# Designing a nanobody against a PAS domain-containing protein

The target was a PAS domain-containing protein from Pseudomonadota, possibly one domain of a longer chain.

Target sequence: MGEETFHPDTRALLAYGRALAGAPGATPKKGGADQVLERLFVIERTKEGRMPIRTFGQDLVKVFGRDLREHDFARFFLAPDLALMNALIDASAAAGEPAIARVTAETVCGRKLGAEILLTPLKIDATLGNRYLGLFQALGGEHFLGGRNVQFLRLGSLHPPAAKTPKAMRLVVVND

Starting nanobody (VHH): EVQLVESGGGLVQAGGSLRLSCVASGITSSRFFWAWYRQPPGNERDWVATIGLSGTRLADSVKGRFTVSRDNAKNTLYLQMNSLEPEDTATYYCWDFILVIWGQGTLVTVSS

The two are predicted to dock like this:
């Protein structure tokens, strides 16, 4: 899957995360900043495997139907998907570069929304070593949720960093 | 240890101006989003201004009177406040989205 197929705001944050990793002081190009801010979040990975959400934009409250402060991001994924998400985050951390997952967000009543989740490590600063900046980018259809809680995130595909590893070692997984 | 320290508050007459500063000490502050909030006496914190990826945003109540800017080399966020009104009286806080930290605040009092 080429980068051209990601949402423009996902691509903008992907570029920013790469610049942050490779060129300290780089600033992202102009985009929809007000809308991007409301879709951002920060998670922290604990040694116990939890991923508390430390801060989040208001659009996530609209999607998940609740205050996300200190909620465990890992709990949105069922067991095989969580293992794959951890592998994706490990690849991102090892490369120091962003990774992307395409997911289906599901409500308690069975409504579904396609989305992209970008995660990028913040470990370039020692005080941010276990933290990741995230983007939750809906791919349309938000109004079909009807204000219902998204309860689960199901993996569709994983897009690890294209760092200097051989192509055969990159992880791409499609869950349907 | 990273801290945000606001300064520049004080007592000012209505119609006057103040410039607030927020300096990040310790580790380099976020290059994503910095914000100013204010807490009027007896009220909750209200958003005032943000500087981020695409530039700046200001609350409707301060547009045309306040300007937000930053100096990344000095790790400093600024709030220029002009044409101050008594309703602008509040403790002003800066906030960093990435570090998830607040400053201790600086009091602005606008007398009529």
């Amino acid at each position: 899957m080429g980068e051209e197929t990601f949402h423009p705001d996902t691509r903008a944050l992907l570029a920013y995360g790469r610049a942050l990793a490779g060129a300290p002081g780089a600033t992202p190009k102009k985009g929809g900043a007000d809308q991007v801010l409301e879709r951002l979040f920060v998670i922290e990975r604990t040694k116990e495997g939890r991923m508390p959400i430390r801060t989040f934009g208001q659009d996530l409250v609209k999607v998940f139907g609740r205050d996300l402060r200190e909620h465990d991001f890992a709990r949105f994924f069922l067991a095989p998907d969580l293992a794959l998400m951890n592998a994706l985050i490990d690849a991102s951390a090892a490369a120091g570069e962003p990774a992307i997952a395409r997911v289906t967000a599901e409500t308690v009543c069975g409504r579904k929304l396609g989305a992209e989740i970008l995660l990028t490590p913040l470990k370039i600063d020692a005080t941010l070593g276990n933290r990741y900046l995230g983007l939750f980018q809906a791919l349309g259809g938000e109004h079909f949720l009807g204000g219902r809680n998204v309860q689960f995130l199901r993996l569709g595909s994983l897009h690890p960093p294209a760092a200097k590893t051989p192509k055969a070692m990159r992880l791409v997984v499609v869950n349907d | 240890e990273v801290q945000l320290v606001e300064s520049g508050g004080g007592l000012v007459q209505a119609g006057g101006s103040l410039r607030l500063s927020c300096v990040a000490s310790g580790i380099t502050s976020s290059r994503f989003f910095w914000a100013w909030y204010r807490q009027p006496p007896g009220n909750e914190r209200d958003w005032v201004a943000t500087i981020g990826l695409s530039g700046t945003r200001l609350a409707d109540s301060v547009k045309g009177r306040f300007t937000v800017s930053r100096d990344n080399a000095k790790n400093t966020l600024y709030l220029q406040m002009n044409s101050l009104e008594p309703e602008d009286t509040a403790t002003y806080y800066c906030w960093d989205f990435i570090l998830v930290i607040w400053g201790q605040g600086t009091l602005v009092t606008v007398s009529s």

The site on the target spanned helices (including Y16, L20, D34, L37, E38 and L128), strands (L40 to V42, R54 to F56, R131 and L133) and loops (including P24 to K30, L122 and I124). Numbering runs sequentially along each chain and follows no antibody scheme.

All structures and effects on binding described here were computed, not measured in a laboratory. Each mutant was made from the current lead, the best design so far, and replaced it only if predicted to be better.

## 1. F33Y

Binder F33, in CDR1, rested against target L37 and L40. Following F33Y, the nanobody was predicted to bind more strongly, and this mutant became the current lead.

Y33 kept both contacts and hydrogen-bonded to target E38. The pose shifted, and binder L53 and S54 gained hydrogen bonds to target D34. Tyrosine probably suited this spot by offering a ring to the leucines and a hydroxyl to the acid.

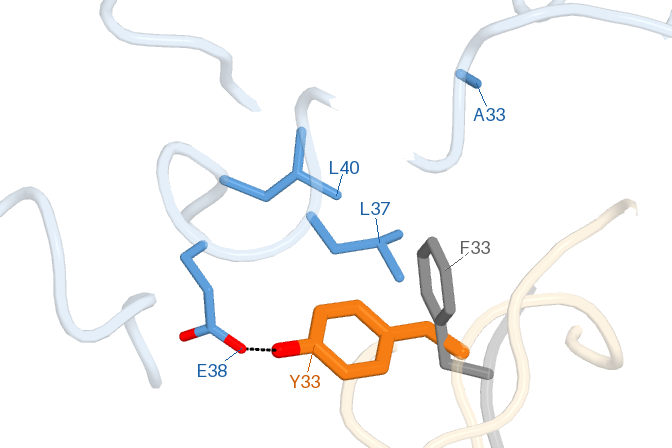
F33Y near target A33, L37, E38 and L40, with the old side chain gray, the new one orange and target residues blue. Only one of the repeated predictions is pictured each time, with dashes for its possible hydrogen bonds; some don't hold up in repeat predictions, and the text doesn't count them.

## 2. G52R

Binder G52, in CDR2, only grazed target D34 and L37. Think of G52R as a predicted downgrade to binding.

The arginine lay against target L37, but binder G55 lost its backbone hydrogen bond to target D34, and binder F97 lost contact with target F41. The added bulk may have disturbed the neighboring loop residues.

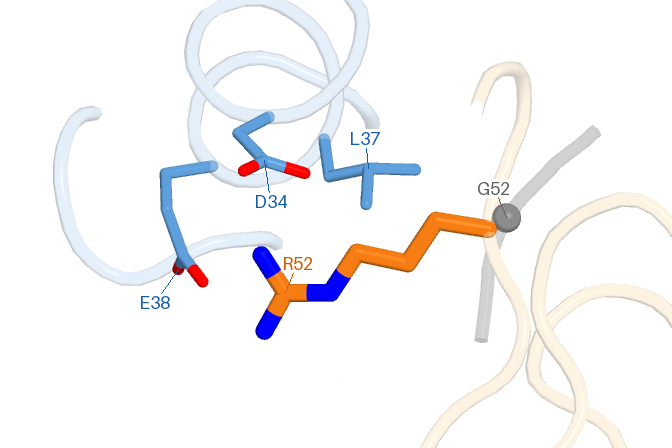
G52R near target D34, L37 and E38.

## 3. S29L and G52R

Binder S29, in CDR1, brushed target T27, while G52 sat at the edge of target D34 and L37. With S29L and G52R, predicted binding deteriorated versus the current lead.

L29 scarcely reached target G25. R52 formed a salt bridge with target E38, yet the bond between binder G55 and target D34 was again missing. The new charge pair apparently did not cover the costs.

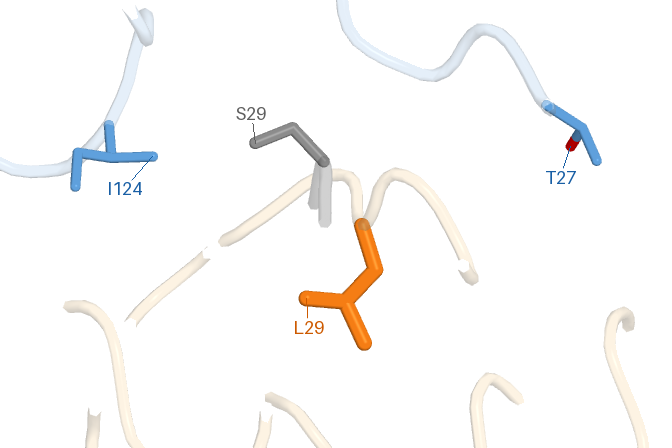
S29L near target T27 and I124.

## 4. S30T and G52R

Binder S30, in CDR1, had no stable target contact, and G52 had only marginal ones. The combined S30T and G52R change hurt predicted binding.

T30 met target A26, and R52 met target L37. Binder G55 once more lost its bond to target D34, which suggested the shared arginine as the cause.

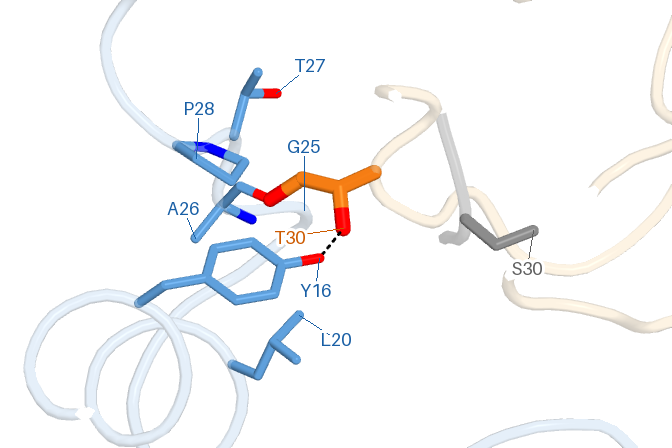
S30T near target Y16, L20 and G25 to P28.

## 5. R57E and F97V

Binder R57, in CDR2, formed a salt bridge with target E38, and F97, in CDR3, covered target L40, F41, V42, T55 and F56. Following R57E and F97V, the nanobody was predicted to bind far more weakly.

No reliable pose emerged. Repulsion between glutamates and loss of the broad aromatic contact were both plausible causes, but could not be separated.

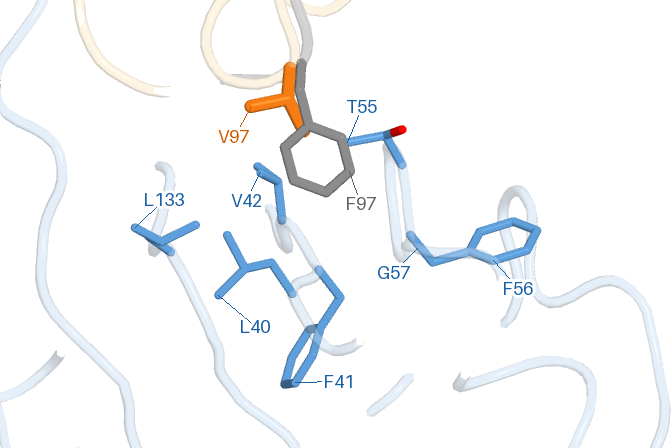
F97V overlaid on the earlier design's pose, near target L40 to V42, T55 and F56.

## 6. L53H and G55A

In CDR2, binder L53 touched target Y16 and P28, and the backbones of L53 and G55 both bonded to target D34. Think of L53H with G55A as about neutral for predicted binding, leaving the current lead in place.

Both backbone bonds survived. H53 gave up the leucine's packing while A55 added contact with target D34, so a loss and a gain may have canceled.

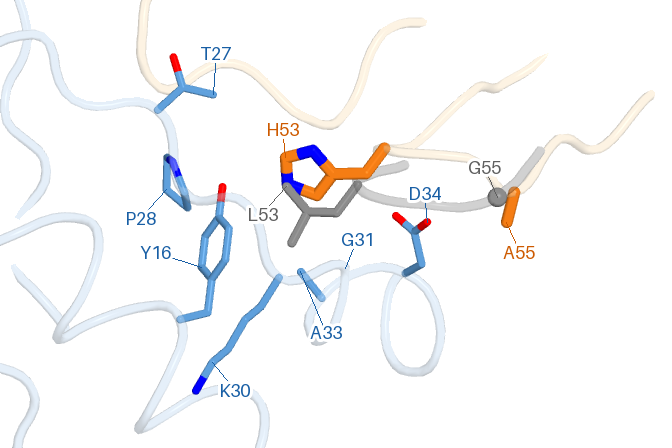
L53H and G55A near target Y16, P28 and D34.

## 7. L53D

Binder L53 lay against target Y16 and P28, with its backbone bonded to target D34. With L53D, predicted binding deteriorated sharply versus the current lead.

The nanobody could not be placed with confidence. Since histidine had been tolerated, the likely problem was a negative charge beside target D34, more than the loss of leucine.

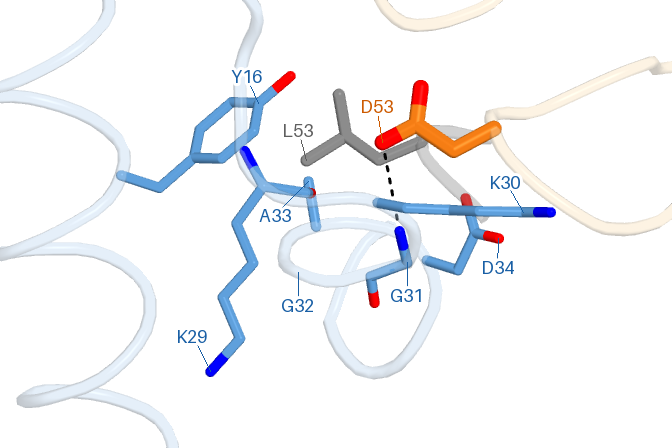
L53D near target Y16 and K29 to D34.

## 8. Y33S and L53E

Binder Y33 engaged target L37, L40 and E38, and L53 engaged target Y16, P28 and D34. The Y33S and L53E change hurt predicted binding badly.

The modeled arrangement was too uncertain to give contacts. Removing the ring, bringing another acid near target D34, or both could have been responsible.

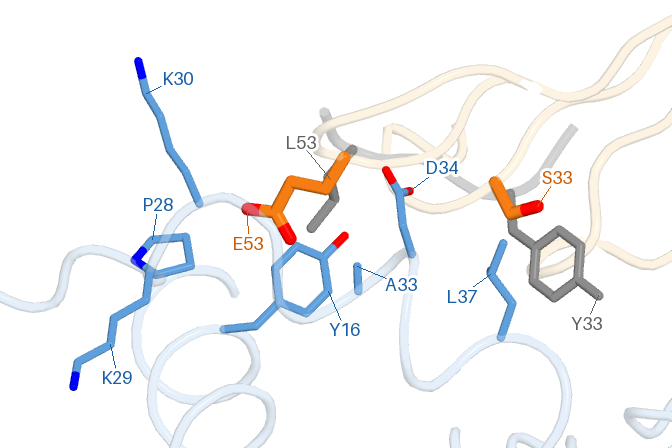
Y33S and L53E near target Y16, P28, D34 and L37.

## 9. R57I

Binder R57 paired its positive charge with target E38. Following R57I, the nanobody was expected to bind far more weakly.

No dependable pose was found. Isoleucine cannot form a salt bridge, so this lead probably relied on having a positive partner for target E38.

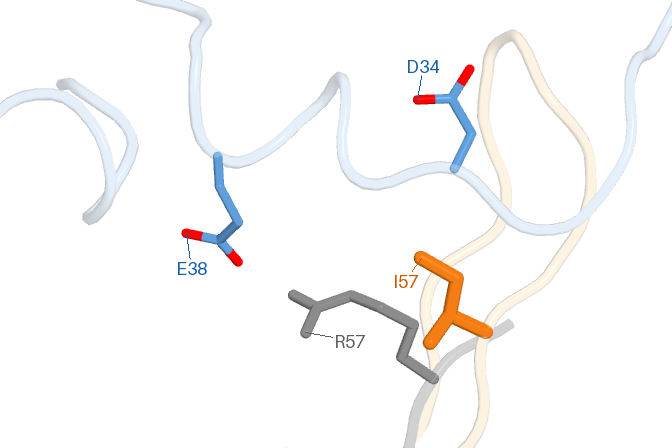
R57I near target D34 and E38.

## 10. G52R and G55S

Binder G52 lightly touched target D34 and L37, and G55 bonded to D34 through its backbone. Think of G52R with G55S as a predicted upgrade to binding. Both mutations were carried forward.

S55 kept the backbone bond and added a side-chain hydrogen bond to target D34. R52 lay along target D34 and L37 and replaced binder R57 in the salt bridge with target E38. Binder F32 also gained contact with target L20.

Serine probably secured the hold on D34 that the earlier R52 mutants had loosened, although G55S was never tested alone. Binder F97 lost target F41 here too, so that loss was a poor explanation for the earlier setbacks.

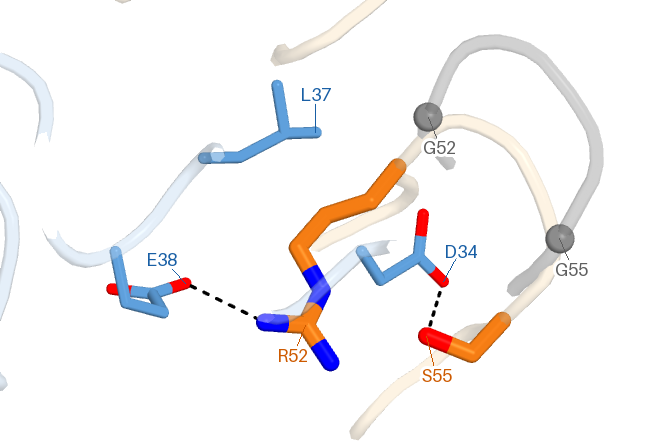
G52R and G55S near target D34, L37 and E38.

## 11. S30T

Binder S30 still lacked a consistent partner on the target. With S30T, predicted binding improved over the current lead, and the mutation was kept.

T30 only skimmed target A26 and T27, too little contact to explain the gain clearly.

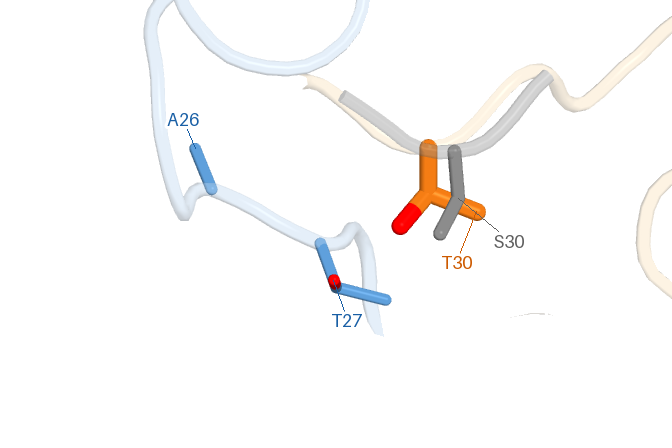
S30T near target A26 and T27.

## 12. W95S

Binder W95, in CDR3, made glancing contact with target T55. The W95S change hurt predicted binding.

S95 had no lasting target contact. With so little lost directly, tryptophan's role may have been to support the binder's own loops.

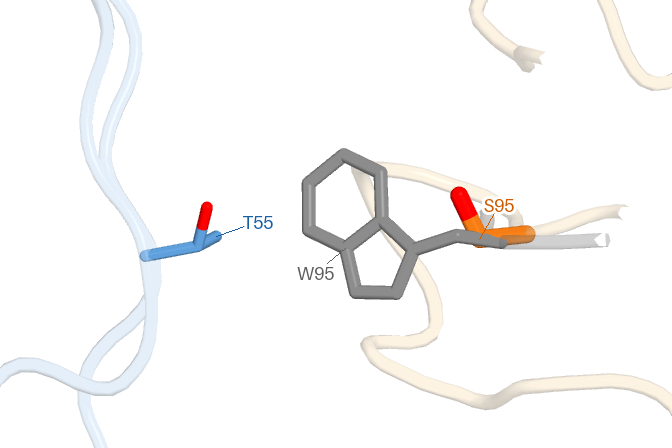
W95S near target T55.

## 13. S29L and R31L

In CDR1, binder S29 now touched target G22, while R31 had no regular partner. Following S29L and R31L, the nanobody was predicted to bind more strongly, and this mutant became the current lead.

L29 settled against target L20, and L31 made no stable contact. Binder T30 gained a hydrogen bond to the backbone of target G25, and binder V2 reached target L128, while binder F32, F97 and V100 each lost some packing. The leucine pairing plausibly helped, but neither mutation could be credited alone.

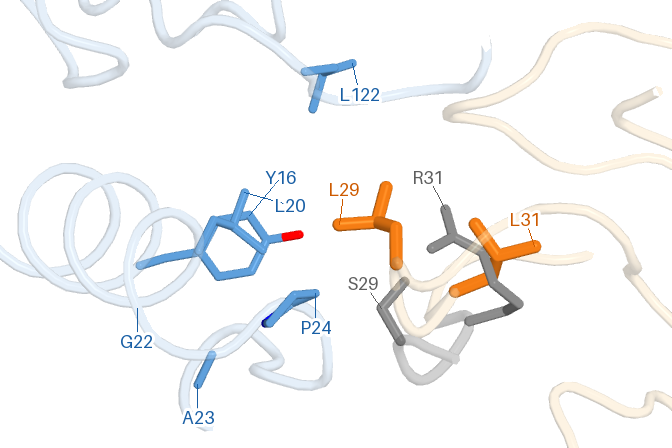
S29L and R31L near target Y16, L20, G22 and L122.

## 14. L53G and S55A

Binder L53 now rested on target P28 and L37, and both L53 and S55 hydrogen-bonded to target D34. Think of L53G with S55A as a large predicted downgrade to binding.

There was no trustworthy pose to inspect. Glycine removed a packing side chain and alanine removed the hydroxyl that had bonded to D34, so either could have loosened CDR2.

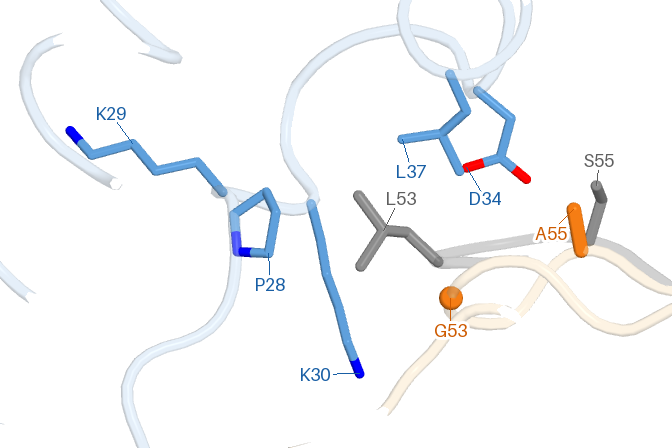
L53G and S55A overlaid on the earlier design's pose, near target P28, D34 and L37.

## 15. W95Y and F97L

Binder W95 grazed target T55, while F97 covered the target strands around L40, V42 and F56. With W95Y and F97L, predicted binding deteriorated steeply versus the current lead.

The nanobody's position was uncertain. As with F97V, a smaller aliphatic residue may have filled the patch poorly, though both came with a second mutation.

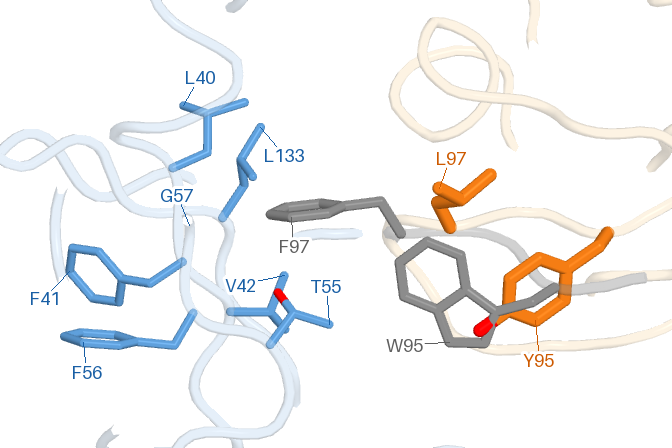
W95Y and F97L near target L40 to V42, T55 and F56.

## 16. G26R and I98W

Binder G26, in CDR1, just reached target D125, and I98, in CDR3, sat against target L122 and L133. The G26R and I98W change hurt predicted binding severely.

No convincing complex resulted. Tryptophan may have been too bulky for the space, or the loss of glycine may have strained CDR1.

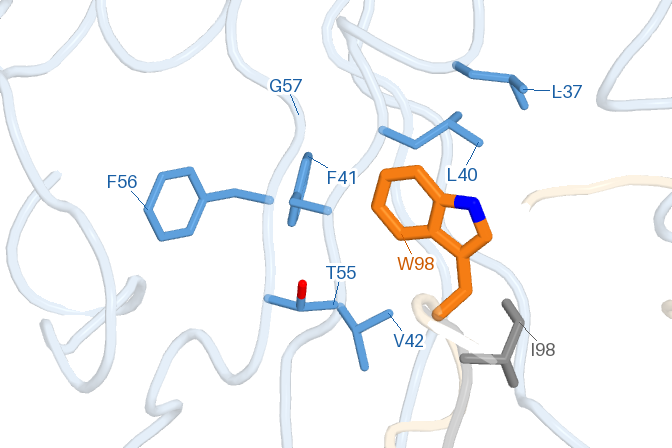
I98W near target L37, L40 to V42 and T55 to G57.

## 17. G26E and L29P

Binder G26 bordered target D125, and L29 leaned on target L20. Following G26E and L29P, the nanobody was predicted to bind more weakly.

E26 found no steady partner. P29 touched target L20, L122 and I124, but binder T30 lost its hydrogen bond to target G25 and its packing against target G25 and T27. Proline may have reshaped the loop, and glutamate may have been repelled by target D125.

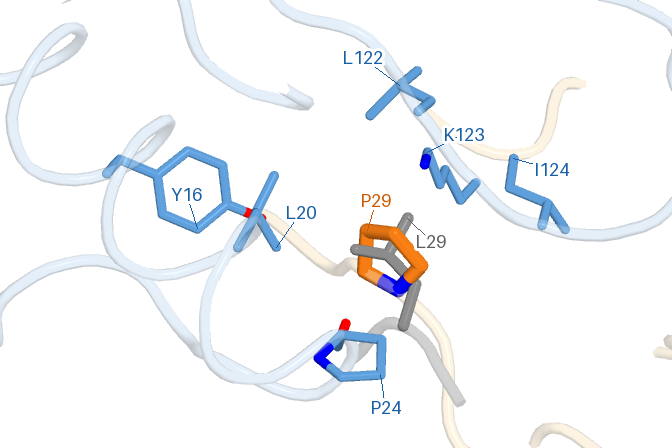
L29P near target Y16, L20, L122 and I124.

## The final design and what this target wants

The best design was mutant 13, carrying S29L, S30T, R31L, F33Y, G52R and G55S. It was predicted to bind far better than the starting nanobody, with a confidently modeled interface.

Final sequence: EVQLVESGGGLVQAGGSLRLSCVASGITLTLFYWAWYRQPPGNERDWVATIRLSSTRLADSVKGRFTVSRDNAKNTLYLQMNSLEPEDTATYYCWDFILVIWGQGTLVTVSS

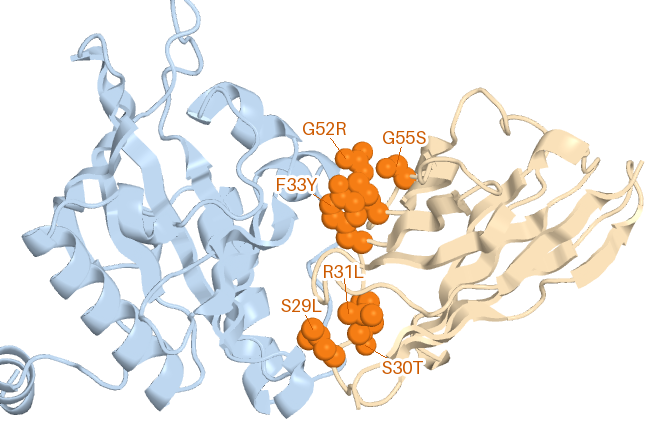
The final complex, with the target pale blue, the binder pale orange and side chains that differ from the start as orange spheres.

At the target helix bearing D34, L37 and E38, the predictions favored side chains that combined packing with polar bonds. On the binder, that meant tyrosine at 33, an uncharged residue such as leucine at 53, serines at 54 and 55 for target D34, and an arginine for target E38. Arginine at 52 was favored only together with serine at 55.

Across the target strands and nearby hydrophobic surface, the favored designs retained binder F97, I98, L99 and V100, along with W95 despite its slight contact. In CDR1, they had threonine at 30 and leucines at 29 and 31, the leucines having been gained as a pair.

The predictions disfavored an acid at binder 53, leaving target E38 without a positive partner, and shrinking binder W95 to serine. Paired mutations also argued, less certainly, against smaller residues at binder 33 or 97, tryptophan at 98, glycine at 53, proline at 29 and a charge at 26.